# Mutating a nanobody against a helix-hairpin-helix protein

The target is a helix-hairpin-helix domain-containing protein from Bacteria candidate phyla.

Target sequence: MAHPEPAEVPMAERVPVNTADFRKLLELPGVGLEQAERIVQFRRVHGPIVNDSELSRVLGWRALDESLWGRVDYRSV

Starting nanobody, numbered sequentially along the chain: DVQLVESGGGLVQPGGSLRLSCAASESIARANLLAWYRQGPGEQRELVAVIFRDGSTAYADSVKGRFTISRDNAKNMVYLLMSNLRPEDTAVYYCNRDWRDPWGQGTQVTVSS

Folding the sequences together gives this model.
């Protein structure tokens, strides 16, 4: 399944899901306590999240907020 | 080693209130995140509330407006005030610091209609 390409949000405004702290992850649309915890635990146990498809699986595939995909990146700084 | 001991659980009717306590064996003042979790029968442990070092909080949608987490750094205590309790809140409740092992034994909350 293809997600839209990363959109008009500048790289500096995107949240790097592999390094952002828990509080920063909670700012993402559709990301509550459960979703933020899943992100943190996945990256600690399994390593970096590599793309939209994997993030979708980490968060669960239900009704994700569509604007999420333009607000994240997968860099590991 | 930090030990966390949960207490204050019990049997309560729907709509009732309980205050859970978590006593830490060491100072919590530097904890970046203190949390309450719950685990219902046959379910995975669920994060329900967090409080950060600066005192800000966040809640699971299922408990927003009904649960309040707080911390007392001087007494090394974390609290969870639960109000308007529902049968779905029935679970063993655990507190945790910065996702560290070990977990305490938890305290049972039972909401029975």
């Amino acid at each position: 399944m293809a997600h839209p390409e990363p959109a008009e949000v500048p790289m500096a405004e995107r949240v790097p899901v592999n390094t952002a702290d828990f509080r920063k992850l909670l700012e993402l649309p559709g990301v509550g306590l459960e979703q933020a915890e899943r992100i943190v635990q996945f990256r600690r146990v399994h390593g970096p999240i590599v793309n939209d498809s994997e993030l979708s699986r980490v968060l669960g595939w239900r009704a994700l907020d569509e604007s999420l995909w333009g607000r994240v990146d997968y860099r590991s700084v | 080693d930090v030990q966390l001991v949960e207490s204050g659980g019990g049997l309560v009717q729907p709509g009732g209130s309980l205050r859970l306590s978590c006593a830490a064996s060491e100072s919590i003042a530097r904890a970046n995140l203190l949390a309450w979790y719950r685990q219902g029968p046959g379910e995975q442990r669920e994060l329900v509330a967090v409080i950060f070092r600066d005192g800000s909080t966040a809640y699971a949608d299922s408990v927003k407006g009904r649960f309040t987490i707080s911390r007392d750094n001087a007494k090394n205590m974390v609290y969870l005030l639960m109000s308007n309790l529902r049968p779905e809140d029935t679970a063993v409740y655990y507190c945790n610091r910065d996702w560290r092992d070990p977990w305490g034994q938890g305290t049972q909350v039972t909401v029975s209609s």

All structures and binding outcomes here are computed predictions, not measurements.

1. Is L33->W + S56->L + A58->T predicted to enhance affinity, reduce it or leave it alone? Binder L33 in CDR1 rests against target F22. In CDR2, S56 hydrogen-bonds to target R23, and A58 grazes target L26 and L33. Result: predicted affinity is reduced, and the starting design remains the current lead. No reliable pose emerges, perhaps because all three replacements add bulk.

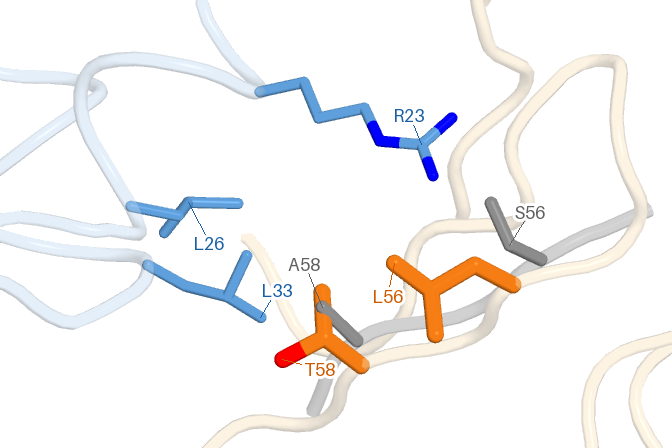
A58->T and S56->L beside target R23, L26 and L33, with old side chains gray, new ones orange and target residues blue. Each close-up shows one of several predicted models, with close polar atoms joined by dashes; a bond that most other predictions lack is treated as absent in the text.

2. What does L33->F + F52->L do to affinity? Binder L33 and CDR2's F52 both touch target F22, and F52 also meets target R23. Result: it lowers predicted affinity sharply. The model cannot place the binder with confidence, suggesting that ring and aliphatic side chain cannot simply trade places around F22.

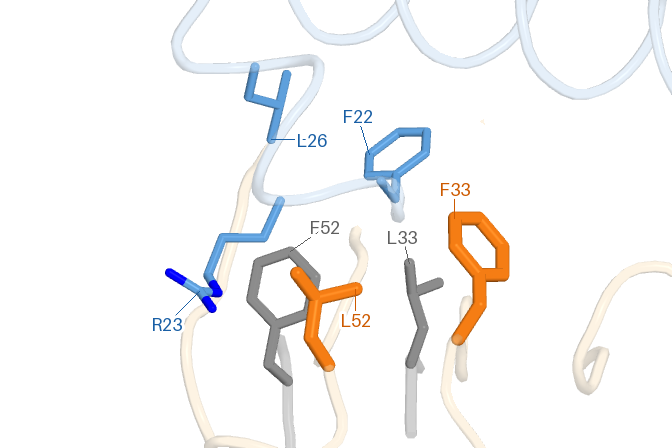
F52->L and L33->F with target F22, R23 and L26.

3. Does D54->Y + A58->I improve recognition of the target? CDR2's D54 forms a salt bridge with target R23, while A58 skims the target's leucines. Result: no, predicted recognition is much worse. There is no dependable pose. Tyrosine cannot supply the negative charge, and isoleucine may crowd position 58.

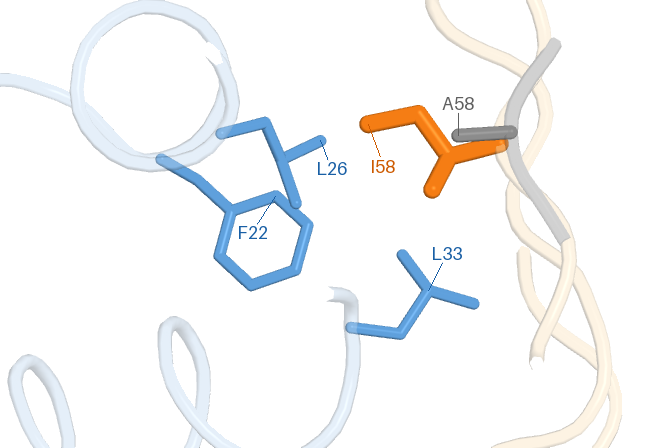
A58->I, laid onto the earlier design's pose, with target F22, L26 and L33.

4. Does F52->Y + R53->K + W99->L gain or lose affinity against the current lead? Binder F52 touches target F22 and R23, neighboring R53 has no lasting contact, and CDR3's W99 lies against target F22 and V40. Result: it gains predicted affinity, and all three mutations carry forward. Y52 keeps both partners and K53 stays uninvolved. L99 touches F22, and its backbone hydrogen-bonds to target Q41 and R44. The smaller side chain may let the loop settle closer, although this also brings binder R100 near the like-charged R44.

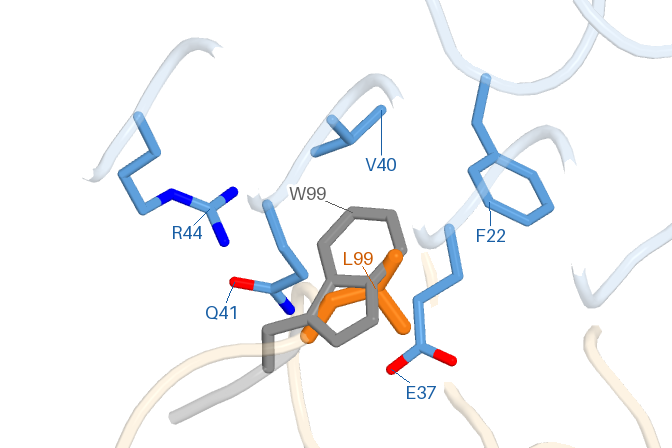
W99->L with target F22, E37, V40, Q41 and R44.

5. Is S56->F + A58->Y + R100->K enhancing, reducing or neutral for affinity? Binder S56 now only brushes target R23, A58 grazes target L26 and L33, and CDR3's R100 lies against target R44. Result: strongly affinity-reducing in the prediction. No convincing complex forms. Two rings may not fit where small residues sat, and lysine retains the positive charge at 100.

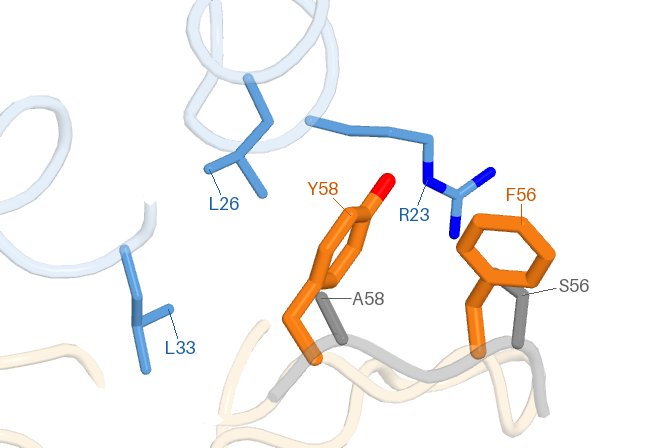
A58->Y and S56->F with target R23, L26 and L33.

6. How does N32->D + S56->G affect affinity? CDR1's N32 has no persistent target contact, and binder S56 only brushes target R23. Result: predicted affinity rises, making this variant the current lead. D32 still has no steady partner and G56 still just skims R23, so the contacts do not explain the gain.

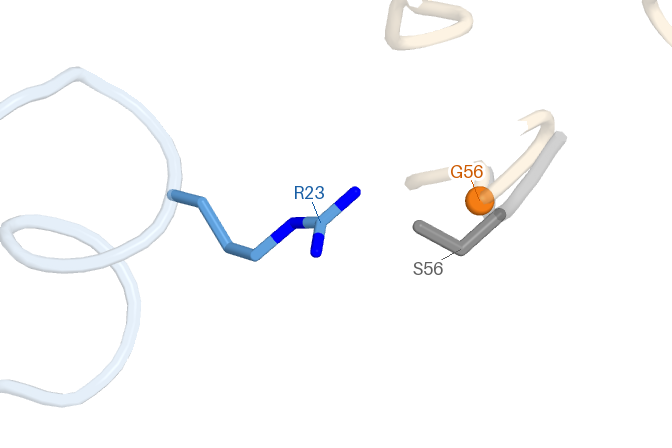
S56->G beside target R23.

7. Does A31->I + D98->L + D101->T give better recognition? CDR1's A31 and CDR3's D101 make no stable target contact, while CDR3's D98 grazes target R44. Result: no, modelled recognition worsens greatly, and the mutations are dropped. I31 and T101 remain uninvolved, but L98 reaches target F22. Binder L99 shifts from F22 to target E37, V40 and Q41, losing its backbone hydrogen bond to Q41, and framework L47 also leaves F22. With contacts both gained and lost, the cause is unclear.

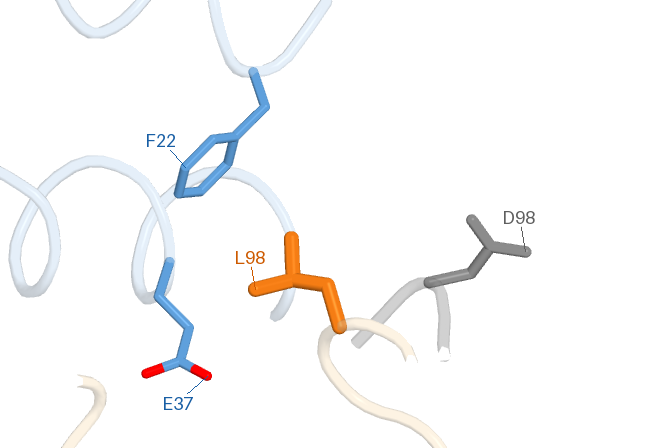
D98->L with target F22 and E37.

8. Is affinity gained or lost with L33->K + Y52->M + L99->Y? All three binder residues touch target F22. Y52 also meets target R23, and L99's backbone bonds to target Q41 and R44. Result: a large predicted loss. No trustworthy pose remains. A charge beside F22 is plausibly costly, as is losing the ring at 52, but neither is tested alone.

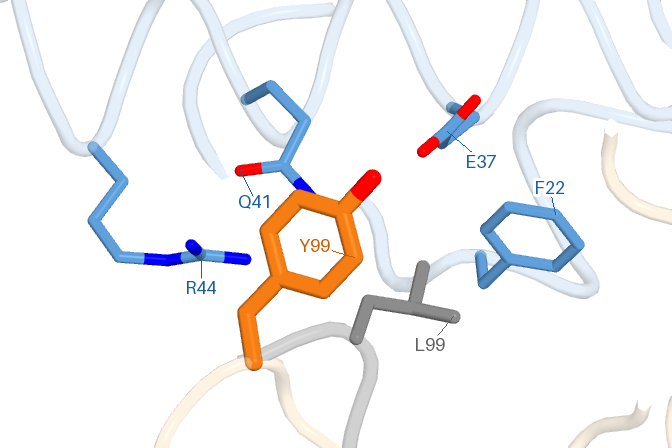
L99->Y, laid onto the earlier design's pose, with target F22, E37, Q41 and R44.

9. Does V50->G + D54->Q + L99->P count as enhancing, reducing or neutral? CDR2's V50 and CDR3's L99 touch target F22, L99's backbone bonds to target Q41 and R44, and binder D54 pairs with target R23. Result: predicted affinity is heavily reduced. The binder finds no well-defined position. Glycine removes a hydrophobic side chain, glutamine removes a charge and proline constrains the loop, and any of these could contribute.

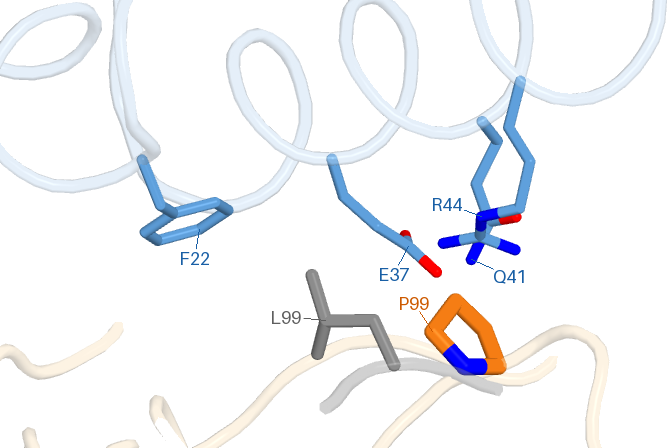
L99->P, laid onto the earlier design's pose, with target F22, E37, Q41 and R44.

10. What happens to affinity with L33->F + V50->I + Y52->F? These binder residues cluster around target F22, with Y52 also against target R23. Result: predicted affinity falls steeply. All three keep their partners, and F52 even adds target L26, so lost contacts are not the explanation. Larger side chains at 33 and 50 may fit less comfortably around F22.

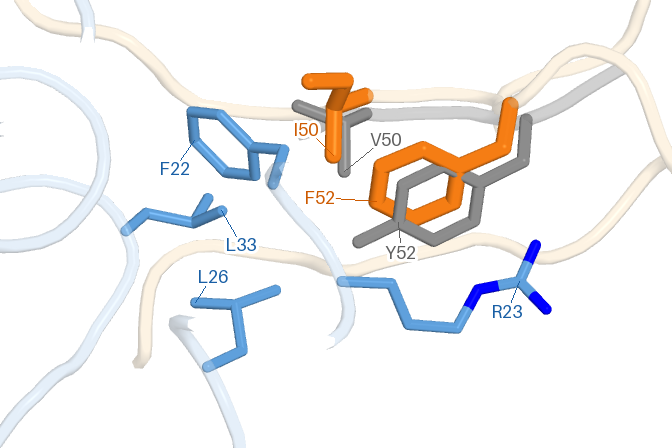
Y52->F and V50->I with target F22, R23, L26 and L33.

11. Is the target better recognized with D98->I + R100->G + D101->T? Binder D98 grazes target R44, R100 lies against that same arginine, and D101 has no regular partner. Result: yes, predicted recognition improves, and this becomes the current lead. I98 settles against target F22, while G100 and T101 make no lasting contact. Binder V50 gains target L33, and L47 leaves F22. L99 trades F22 and its backbone bond to Q41 for contact with target V40 and Q41. Variant 7 shared D101->T and a similar shift, so the difference may lie in relieving repulsion from R44, in isoleucine's shape at 98, or in keeping A31.

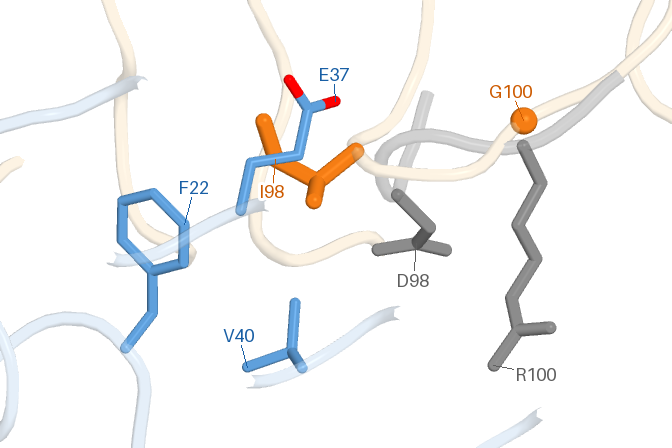
D98->I and R100->G, with the old binder laid onto the new pose, beside target F22, E37 and V40.

12. Does Y52->K + Y59->R gain or lose affinity relative to the current lead? Binder Y52 now leans on target R23, and CDR2's Y59 lightly touches target L33. Result: it loses a great deal of predicted affinity. The pose becomes uncertain, possibly because lysine replaces a ring with a positive charge next to R23.

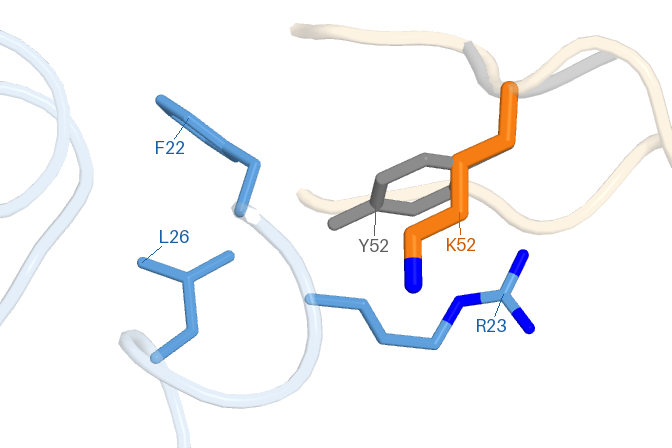
Y52->K, laid onto the earlier design's pose, with target F22, R23 and L26.

13. Would Y52->E + A58->L enhance affinity, reduce it or be neutral? Binder Y52 contacts target R23, and A58 sits at the edge of target L26 and L33. Result: a large reduction is predicted. No reliable pose appears, even though glutamate complements arginine's charge. The flat ring at 52 may matter more than charge, or leucine may be too big at 58.

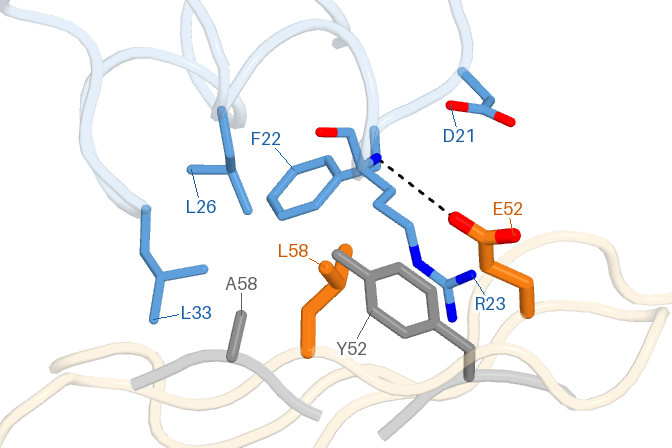
Y52->E and A58->L with target D21, F22, R23, L26 and L33.

14. What does G56->D + I98->H + L99->S do to affinity? Binder G56 skims target R23, I98 touches target F22, and L99 lies along target V40, Q41 and R44. Result: it lowers computed affinity substantially. The model settles on no clear complex. Making both CDR3 residues polar probably weakens their fit against F22 and V40, and position 56 may dislike added bulk.

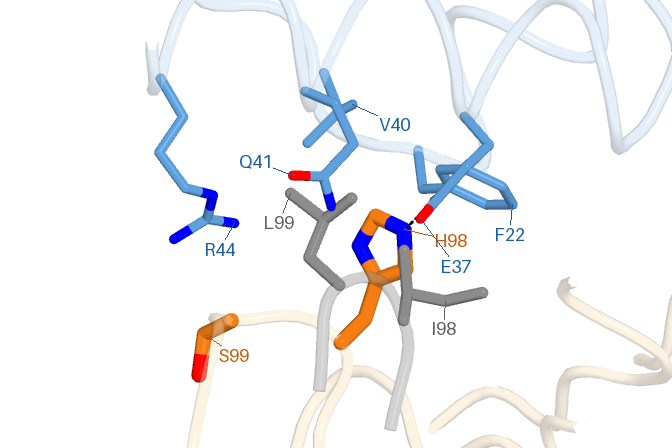
I98->H and L99->S with target F22, E37, V40, Q41 and R44.

15. Does Y52->R + D54->R improve recognition? Both binder residues engage target R23, Y52 through packing and D54 through its salt bridge. Result: no, predicted recognition is far poorer. No credible pose is found, probably because a ring and an attractive charge give way to two charges that repel R23.

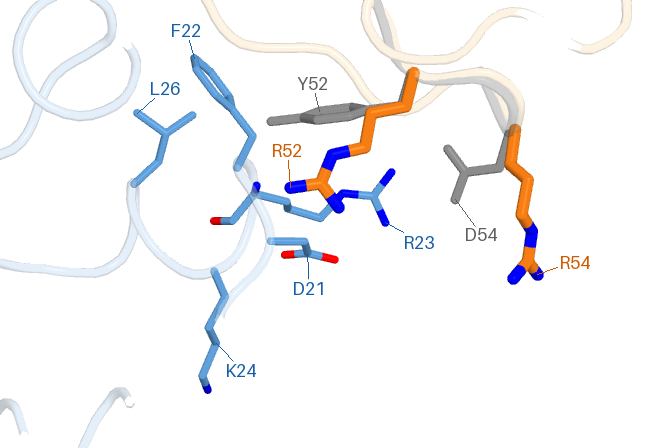
Y52->R and D54->R, laid onto the earlier design's pose, with target D21, F22, R23, K24 and L26.

16. Does Y52->F + D54->E + Y59->L gain or lose affinity? Binder Y52 and D54 flank target R23, and Y59 grazes target L33. Result: it loses predicted affinity, and the current lead stands. F52 and L59 keep the old contacts, but E54 only brushes R23, with no salt bridge. Glutamate's extra length may misplace the charge, though the other mutations could share the blame.

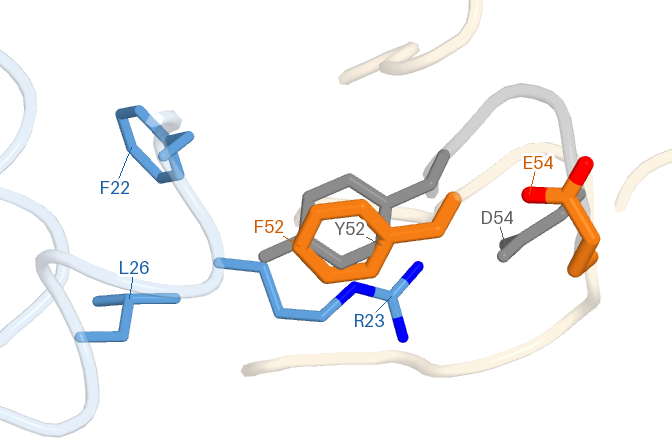
Y52->F and D54->E with target F22, R23 and L26.

The best design is variant 11, which carries N32->D + F52->Y + R53->K + S56->G + D98->I + W99->L + R100->G + D101->T. It is predicted to bind far better than the start, with moderate confidence in the modelled interface.

Final sequence: DVQLVESGGGLVQPGGSLRLSCAASESIARADLLAWYRQGPGEQRELVAVIYKDGGTAYADSVKGRFTISRDNAKNMVYLLMSNLRPEDTAVYYCNRILGTPWGQGTQVTVSS

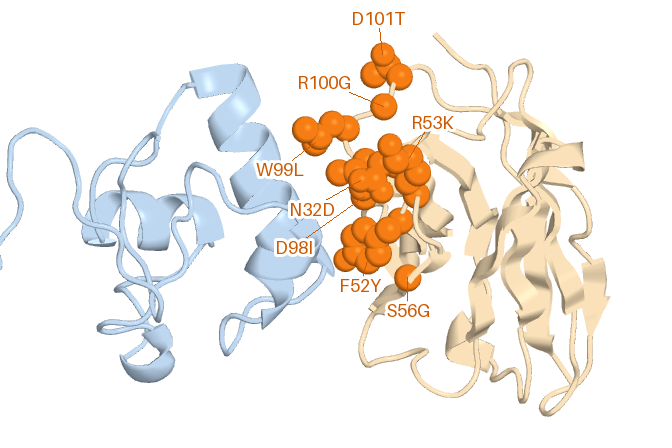
The final complex, with the target pale blue, the binder pale orange and side chains that differ from the start as orange spheres.

So what does this target want? The predictions favor medium-sized aliphatic side chains around target F22, supplied by binder L33, V50 and I98, with L99 against target V40, Q41 and R44. At target R23 they favor an aromatic ring at binder position 52, preferably tyrosine, and aspartate at 54. Two framework residues, never mutated here, complete the interface: Y37 hydrogen-bonds to target E37, and L47 touches target L33 and E37.

Because the mutations came in groups, the warnings are inferences. The predictions favor keeping binder positions 56 and 58 small, and avoiding rings or charge at 33, polar residues at 98 and 99, and positive charge facing the target's R23 or R44.